Substitutions in a minibinder against a type 1 fimbrial pilin

The binder covers a patch of strands and adjoining loops on pilin, a type 1 fimbria component from Enterobacterales. The patch mixes nonpolar side chains with charged and small polar ones. All structures and binding outcomes here are predicted by computer, and none is measured.

Target sequence: MKMKLSNIALATMMAVFSFSVFDAQATDTHNGTVTFNGKIIDTPCSVSQDDLAQTIEFGEISKTVLEGGGTSVIKPFDITLKDCSIETSTSAKVVFSGGTAAGTNNKLLALHGTAGGAGIAVLYSGEKVSFDGATAAVSNYKLVNGDNTLSFTSYVQKLPTDTDVTTGNFESTANFVISYE

Starting binder, 92 residues: DKKEKLKKLSKESKEDFKEFLEFIKEQYPNSEIKIKDGYYLEFDEEHKKEGEMLNRAFIQEILQKYIKAGLLDQEKVNRMSLKEKAELLEKL

Structure prediction before any mutation:
């Protein structure tokens, strides 16, 4: 009886008379959005979103350099395994997958776009990785507590076929999977 | 036997570094590239982040050869900072 009948009656009267409300003023407002994304995982290490979704820009590459057996500039990229705890897992493995150019033993990513006759290599410790989705690019990496940095390089080269290099734009995508043991 | 493996890898690493330096100078022709700590390349401020990644990749490639030869332990190397790794290579 403390939330009085007058409160109920007031709410009812307000509902009845609310139809007569009109806007007294218009003011400009800014309505913005902040998006918070993340993933809680059960793994010995975490990886930043920046490392999970990287873009490598090669810029302009000389057709003549590629046809002469050279490469693009070398573009490095890192994957940092952050805040690792090695109590239950002591090693890491990385496997790459992607669409490769024919005749390259899954070692050169195919170019998508108007450019052709070239492919993209990724290297770990001086060796080209395979993009077959099965062969470890990084095998049995001995983890330490804290941060562990996996360092890769990449470059564009002419395909080993007789296909001439053609000018144009290109894009390629590779996926990677990190597993722990 | 271990001494001979070390001598061979040290000689090869110096040759690999010379090739690395030449390639980096071609890639960054308008930048002054300085050698620090034997195997570390100092880049200008514009290329500092990319340069650190290139140094790490090269130093890792060389150290991996020593690990595969049984001359260094991978876990101990993985505990080292990039600076410590560069200093180790200079002494080898």
């Amino acid at each position: 009886m403390k939330m009085k009948l007058s409160n109920i009656a007031l709410a009812t009267m307000m509902a009845v008379f609310s139809f007569s409300v009109f806007d007294a003023q218009a003011t400009d407002t800014h309505n913005g959005t902040v998006t918070f994304n993340g993933k809680i995982i059960d793994t010995p290490c975490s990886v930043s979103q920046d490392d999970l979704a990287q873009t490598i820009e090669f810029g302009e590459i000389s057709k003549t350099v590629l046809e002469g057996g050279g490469t693009s500039v070398i573009k490095p990229f890192d994957i940092t395994l952050k805040d690792c705890s090695i109590e239950t897992s002591t090693s890491a493995k990385v496997v790459f997958s992607g669409g490769t150019a024919a005749g390259t033993n899954n070692k050169l990513l195919a170019l998508h776009g108007t450019a052709g006759g070239a492919g993209i290599a990724v290297l770990y410790s001086g060796e080209k990785v395979s993009f077959d989705g099965a062969t470890a690019a990084v095998s049995n990496y001995k983890l330490v507590n804290g941060d562990n940095t996996l360092s890769f390089t990449s470059y564009v080269q002419k395909l080993p076929t007789d296909t001439d290099v053609t000018t144009g734009n290109f894009e390629s995508t590779a996926n990677f999977v990190i597993s722990y043991e | 036997d271990k001494k001979e493996k070390l001598k061979k890898l040290s000689k090869e690493s110096k040759e690999d570094f010379k090739e690395f330096l030449e390639f980096i100078k071609e890639q960054y022709p308008n930048s002054e590239i300085k050698i620090k700590d034997g195997y570390y390349l100092e880049f200008d401020e514009e290329h500092k982040k990319e340069g650190e990644m290139l140094n790490r990749a090269f130093i890792q490639e060389i150290l991996q050869k020593y690990i595969k030869a049984g001359l260094l332990d991978q876990e101990k190397v993985n505990r080292m900072s990039l600076k410590e790794k560069a200093e180790l290579l200079e002494k080898l």

The binder's second helix lies across the target's strands, around Pro76, Asp78 and Ser151, and reaches the loop holding Ser125. Its first helix meets target Val73 and Ile74, and its third meets the loop bearing Tyr141, Lys142 and Val144. Each step makes one substitution in the baseline, the best binder so far.

Problem 1. Suppose Gln64Asp is made in the second helix. Would that be an upgrade for binding?

Solution. Yes, a predicted upgrade. Glutamine rests against target Ser125, and the shorter aspartate keeps that contact and adds a hydrogen bond, although binder Lys68 loses its salt bridge to target Glu127. A carboxylate suits a serine hydroxyl, but this step alone cannot show that the bond causes the gain. Asp64 joins the baseline.

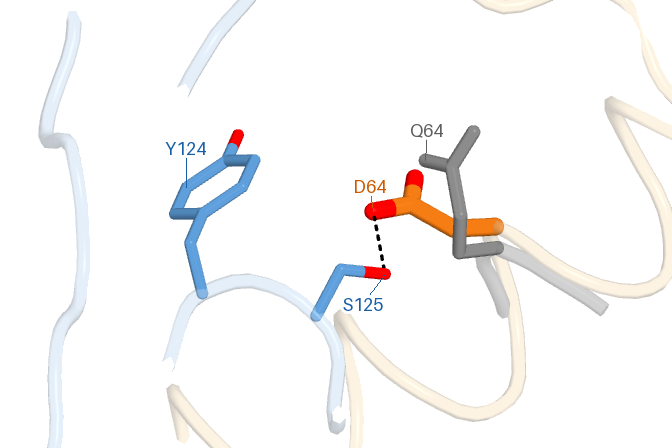
Gln64Asp beside target Tyr124 and Ser125, with the old side chain gray, the new one orange and target residues blue. The close-ups each come from a single predicted structure, whose polar contacts are dashed; a bond that most other predictions lack is treated as absent in the text.

Problem 2. How does His47Asn, in a binder loop, change affinity for the target?

Solution. Predicted affinity is about the same. Neither side chain makes a lasting contact with the target, which probably explains the indifference. His47 stays.

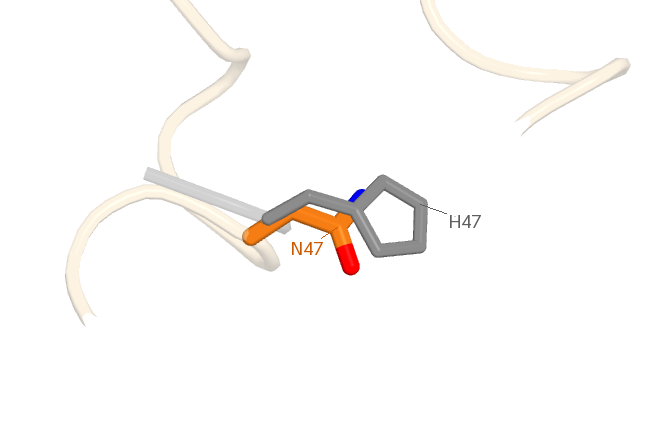
His47Asn, with no target residue near enough to draw.

Problem 3. Describe how the second-helix variant Ala57Arg binds compared with the baseline.

Solution. It is predicted to bind far more weakly. Alanine only grazes target Ser151 and Thr153, and with arginine the binder cannot be placed reliably. The likely reason is that the helix lies too close to the strand to admit a long side chain. Ala57 stays.

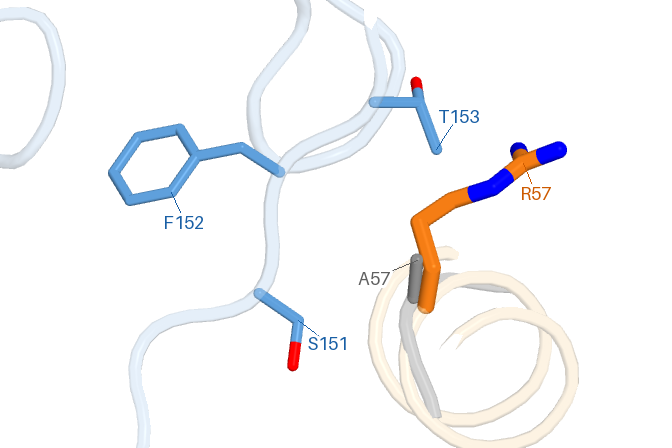
Ala57Arg with target Ser151, Phe152 and Thr153.

Problem 4. Would swapping in Phe23Tyr, on the first helix, be an upgrade?

Solution. No, the prediction is more of a wash. Both rings lean on target Ile74. Tyrosine adds a hydrogen bond to that residue's backbone while binder Gln27 loses its own, so the two changes may cancel. The baseline is unchanged.

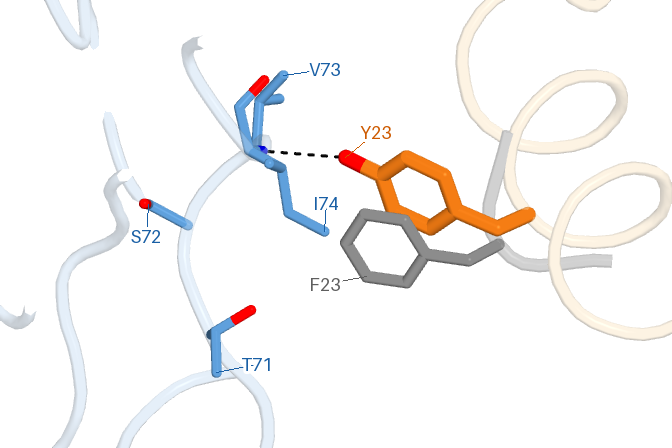
Phe23Tyr with target Thr71, Ser72, Val73 and Ile74.

Problem 5. What does Asp64Tyr do to affinity?

Solution. It leaves modelled affinity roughly unchanged. Tyrosine still touches target Ser125 but gives up the hydrogen bond, and binder Gln60 gains contact with target Tyr124. Either the new packing compensates or the bond is worth little. Asp64 stays.

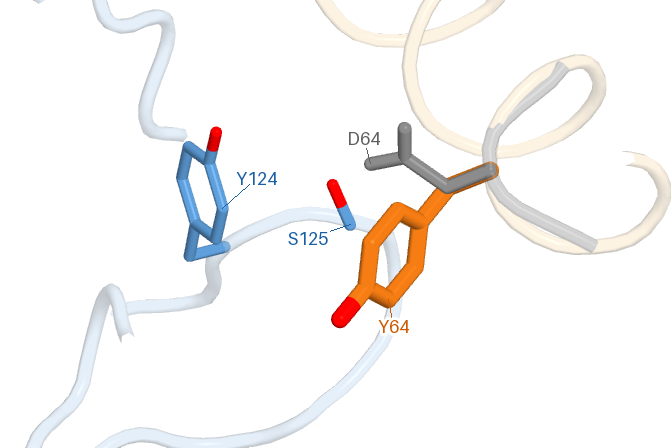
Asp64Tyr near target Tyr124 and Ser125.

Problem 6. Compare the binding of Arg56Leu, a second-helix variant, with the baseline.

Solution. Predicted binding is far weaker. Arginine forms a salt bridge with target Asp78 and lies against Thr149 and Ser151, whereas the leucine variant has no dependable bound arrangement. Shorter and uncharged, leucine cannot pair with the aspartate, which plausibly removes an anchor. Arg56 stays.

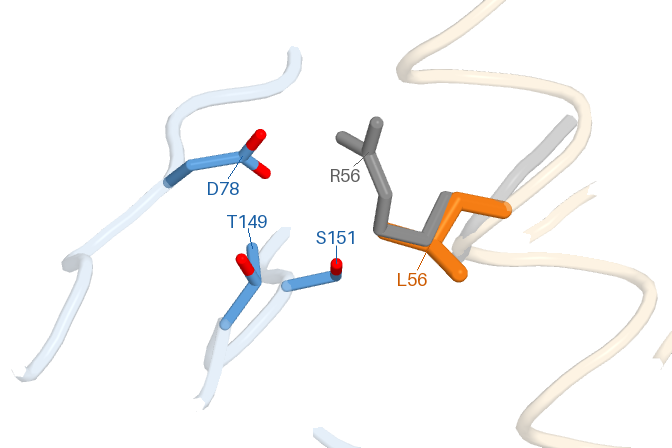
Arg56Leu, laid onto the earlier design's pose, with target Asp78, Thr149 and Ser151.

Problem 7. Suppose the second helix takes Leu54Asn. Is that an upgrade?

Solution. No, it is a large predicted downgrade. Both side chains contact target Pro76, so the difference presumably lies in the quality of that contact. Leucine offers the proline ring a nonpolar surface, while asparagine brings an amide that is costly to shield from water. Leu54 stays.

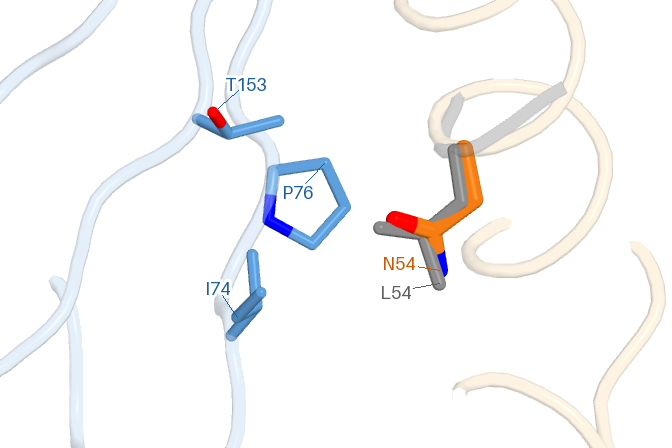
Leu54Asn with target Ile74, Pro76 and Thr153.

Problem 8. How does Arg79Ile, in the third helix, affect affinity?

Solution. Computed affinity hardly moves. Isoleucine sits against target Val144 as arginine does, suggesting that this nonpolar contact has no need of a positive charge. The baseline keeps Arg79.

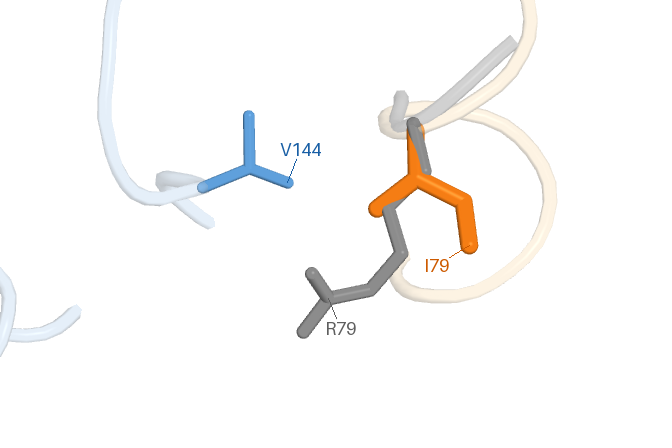
Arg79Ile beside target Val144.

Problem 9. Describe how the Phe23Lys variant binds relative to the baseline.

Solution. It is predicted to bind more tightly. Phenylalanine presses against target Ile74, while lysine only brushes it and gains no new partner. The contacts do not explain the improvement, though they suggest that the aromatic packing is dispensable. Lys23 joins Asp64 in the baseline.

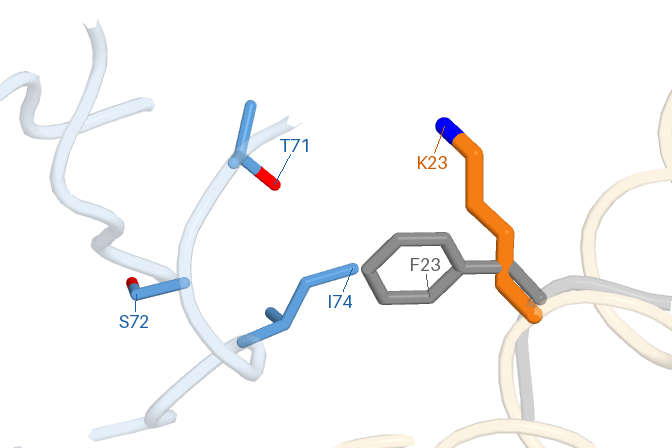
Phe23Lys with target Thr71, Ser72 and Ile74.

Problem 10. Would Arg56Tyr be an upgrade for binding?

Solution. No, the prediction is a severe downgrade. Tyrosine retains contact with target Thr149 but loses Ser151 and the salt bridge to Asp78. A new contact between binder Met53 and target Phe77 does not make up the loss. Since leucine also fares badly, arginine's charge and reach appear to be what matters, and Arg56 stays.

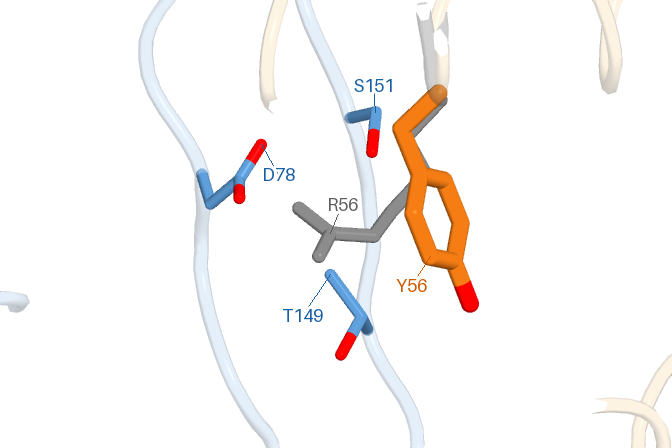
Arg56Tyr with target Asp78, Thr149 and Ser151.

Problem 11. How does Leu54Trp change affinity?

Solution. It lowers predicted affinity. In this baseline leucine meets target Ile74 and Pro76. Tryptophan meets both too, and binder Gln60 picks up target Tyr124, so no lost contact accounts for the drop. Taken with the larger penalty for asparagine, this suggests a site that prefers a nonpolar side chain of moderate size. Leu54 stays.

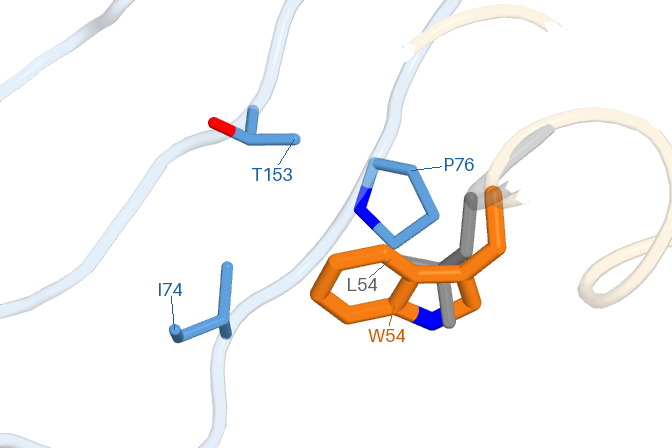
Leu54Trp near target Ile74, Pro76 and Thr153.

Problem 12. How does the second-helix variant Glu61Gln bind compared with the baseline?

Solution. It is expected to bind about as well. Glutamine covers target Ser125 and Gly126 as glutamate does. Neither partner is charged, which may be why removing the charge matters so little. Glu61 stays.

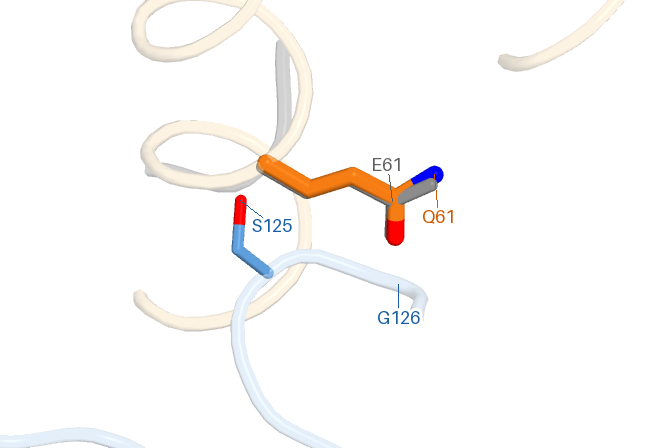
Glu61Gln with target Ser125 and Gly126.

Problem 13. Suppose Ala57Leu is swapped in. Would binding improve?

Solution. No, it is a large computed downgrade. Alanine's light touch on target Ser151 and Thr153 gives way to a complex with no trustworthy placement. A nonpolar replacement now shares the fate of a charged one, pointing to bulk as the probable cause. Ala57 stays.

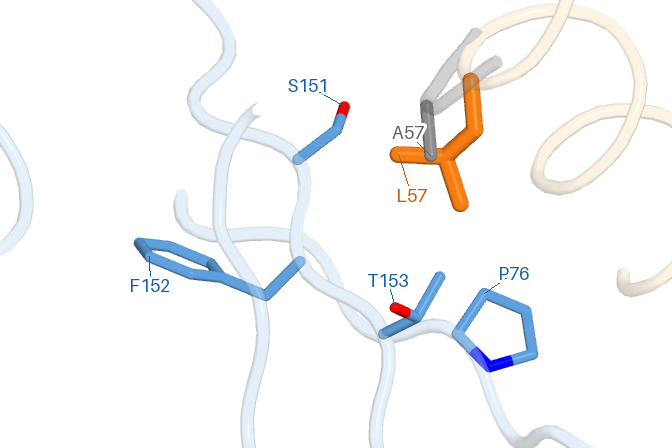
Ala57Leu with target Pro76, Ser151, Phe152 and Thr153.

Problem 14. What effect does Asp64Ser have on affinity?

Solution. Predicted affinity stays about level. Serine loses the hydrogen bond and scarcely reaches target Ser125. Together with the tyrosine result, this implies that neither the bond nor the negative charge is essential. The baseline keeps Asp64.

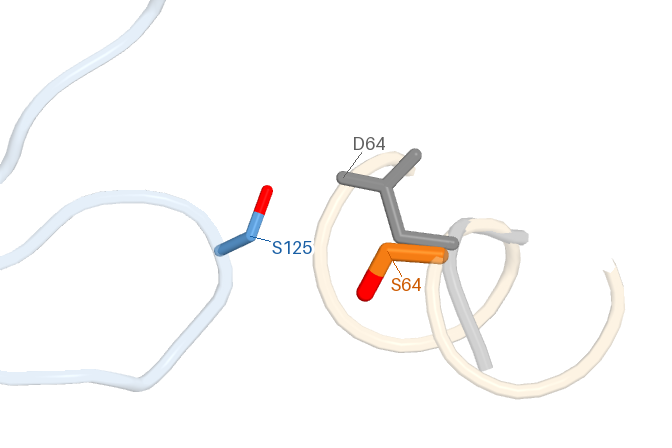
Asp64Ser beside target Ser125.

Problem 15. Describe how Asp64Gln, which restores the starting residue, compares with the baseline in binding.

Solution. The variant is predicted to bind more weakly. Glutamine touches target Ser125 without a hydrogen bond, and binder Gln74 loses its bond to the backbone of target Lys142. Serine and tyrosine manage without the Ser125 bond, so the penalty seems particular to glutamine, perhaps through a small shift felt at the third helix. Asp64 stays.

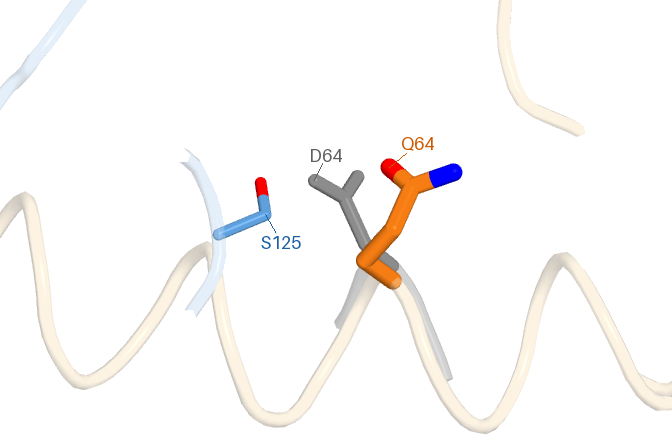
Asp64Gln beside target Ser125.

Problem 16. Is Gln74Arg, in the third helix, an upgrade?

Solution. No, it is a predicted downgrade. Arginine still lies against target Lys142 but lacks glutamine's hydrogen bond to its backbone, and binder Asn78 loses contact with target Tyr141. The amide probably helps seat this helix, and a positive charge near the lysine may also be unwelcome. Gln74 stays.

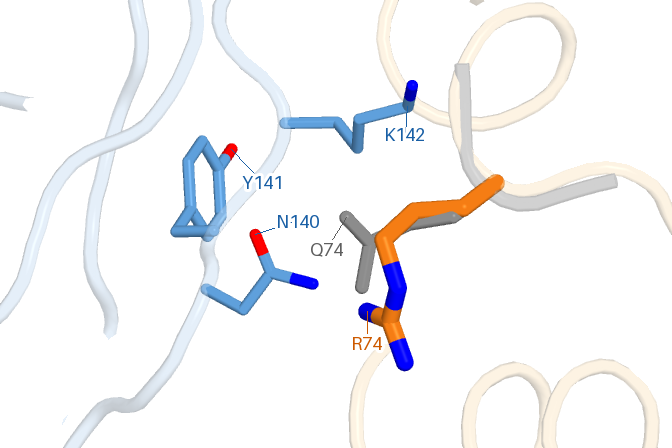
Gln74Arg with target Asn140, Tyr141 and Lys142.

Problem 17. How does Glu61Trp change affinity for the target?

Solution. It leaves computed affinity much as it is. Tryptophan keeps the contacts with target Ser125 and Gly126, and binder Met53 gains one with target Phe77. The position appears to have room for a large ring without rewarding it. Glu61 stays.

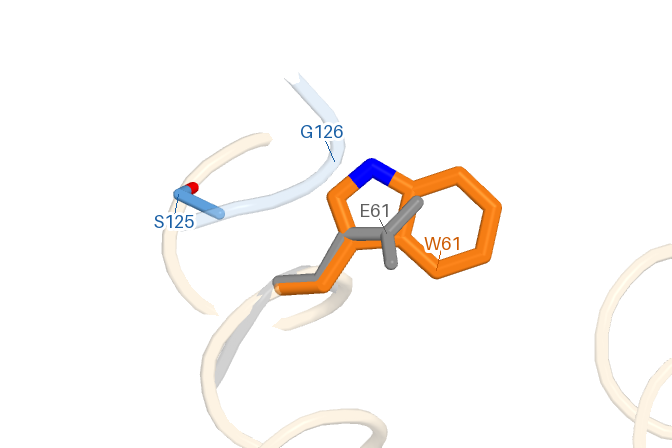
Glu61Trp near target Ser125 and Gly126.

Problem 18. Compare the binding of the second-helix variant Met53Tyr with the baseline.

Solution. Modelled binding is weaker. Methionine spans target Pro76 and Asp78, whereas tyrosine contacts only Pro76. A flexible chain probably follows this strand better than a rigid ring can. Met53 stays.

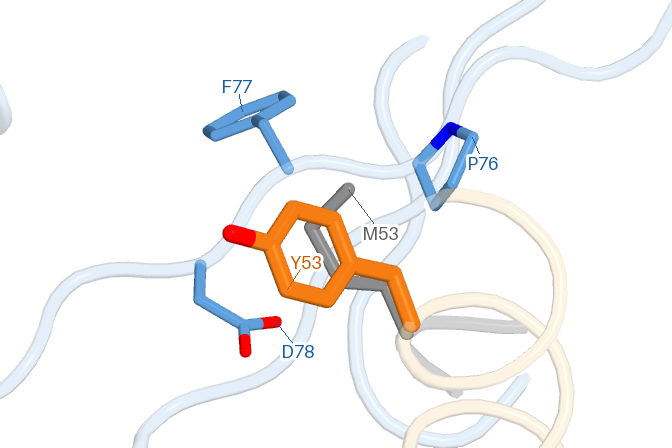
Met53Tyr with target Pro76, Phe77 and Asp78.

The best design overall carries Gln64Asp and Phe23Lys. It is predicted to bind far better than the starting design, and its interface is modelled with confidence.

Final sequence: DKKEKLKKLSKESKEDFKEFLEKIKEQYPNSEIKIKDGYYLEFDEEHKKEGEMLNRAFIQEILDKYIKAGLLDQEKVNRMSLKEKAELLEKL

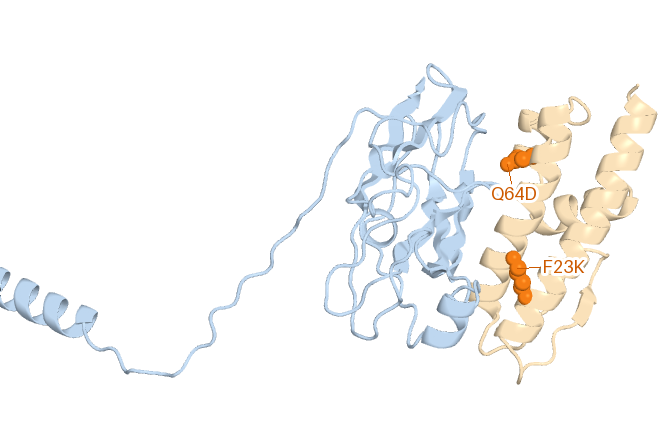
The whole final complex, with the target pale blue, the binder pale orange and the substituted side chains Lys23 and Asp64 as orange spheres.

Against this target, the predictions favor a helix fitted closely to the strands. Binder position 56 wants arginine to pair with target Asp78, position 54 a medium nonpolar side chain such as leucine against Ile74 and Pro76, and position 53 a flexible methionine across Pro76 and Asp78. Position 57 does best as a small alanine, despite its slight contact with target Ser151 and Thr153.

Around that core, the predictions favor binder Gln74 bonding to the backbone of target Lys142, and lysine over an aromatic ring at position 23. At binder position 64, aspartate beats glutamine, with serine and tyrosine about equal to aspartate. Positions 47, 61 and 79 tolerate the substitutions tried. The final interface also holds a salt bridge from binder Glu50 to target Lys75, and hydrogen bonds from binder Gln27 and Asn78 to the target backbone at Ile74 and Lys142 respectively, though no step substitutes these residues.

The predictions argue most strongly against bulk at binder position 57, loss of the arginine at 56 and a polar amide at 54. They also disfavor large rings at 53 or 54, arginine at 74 and glutamine at 64.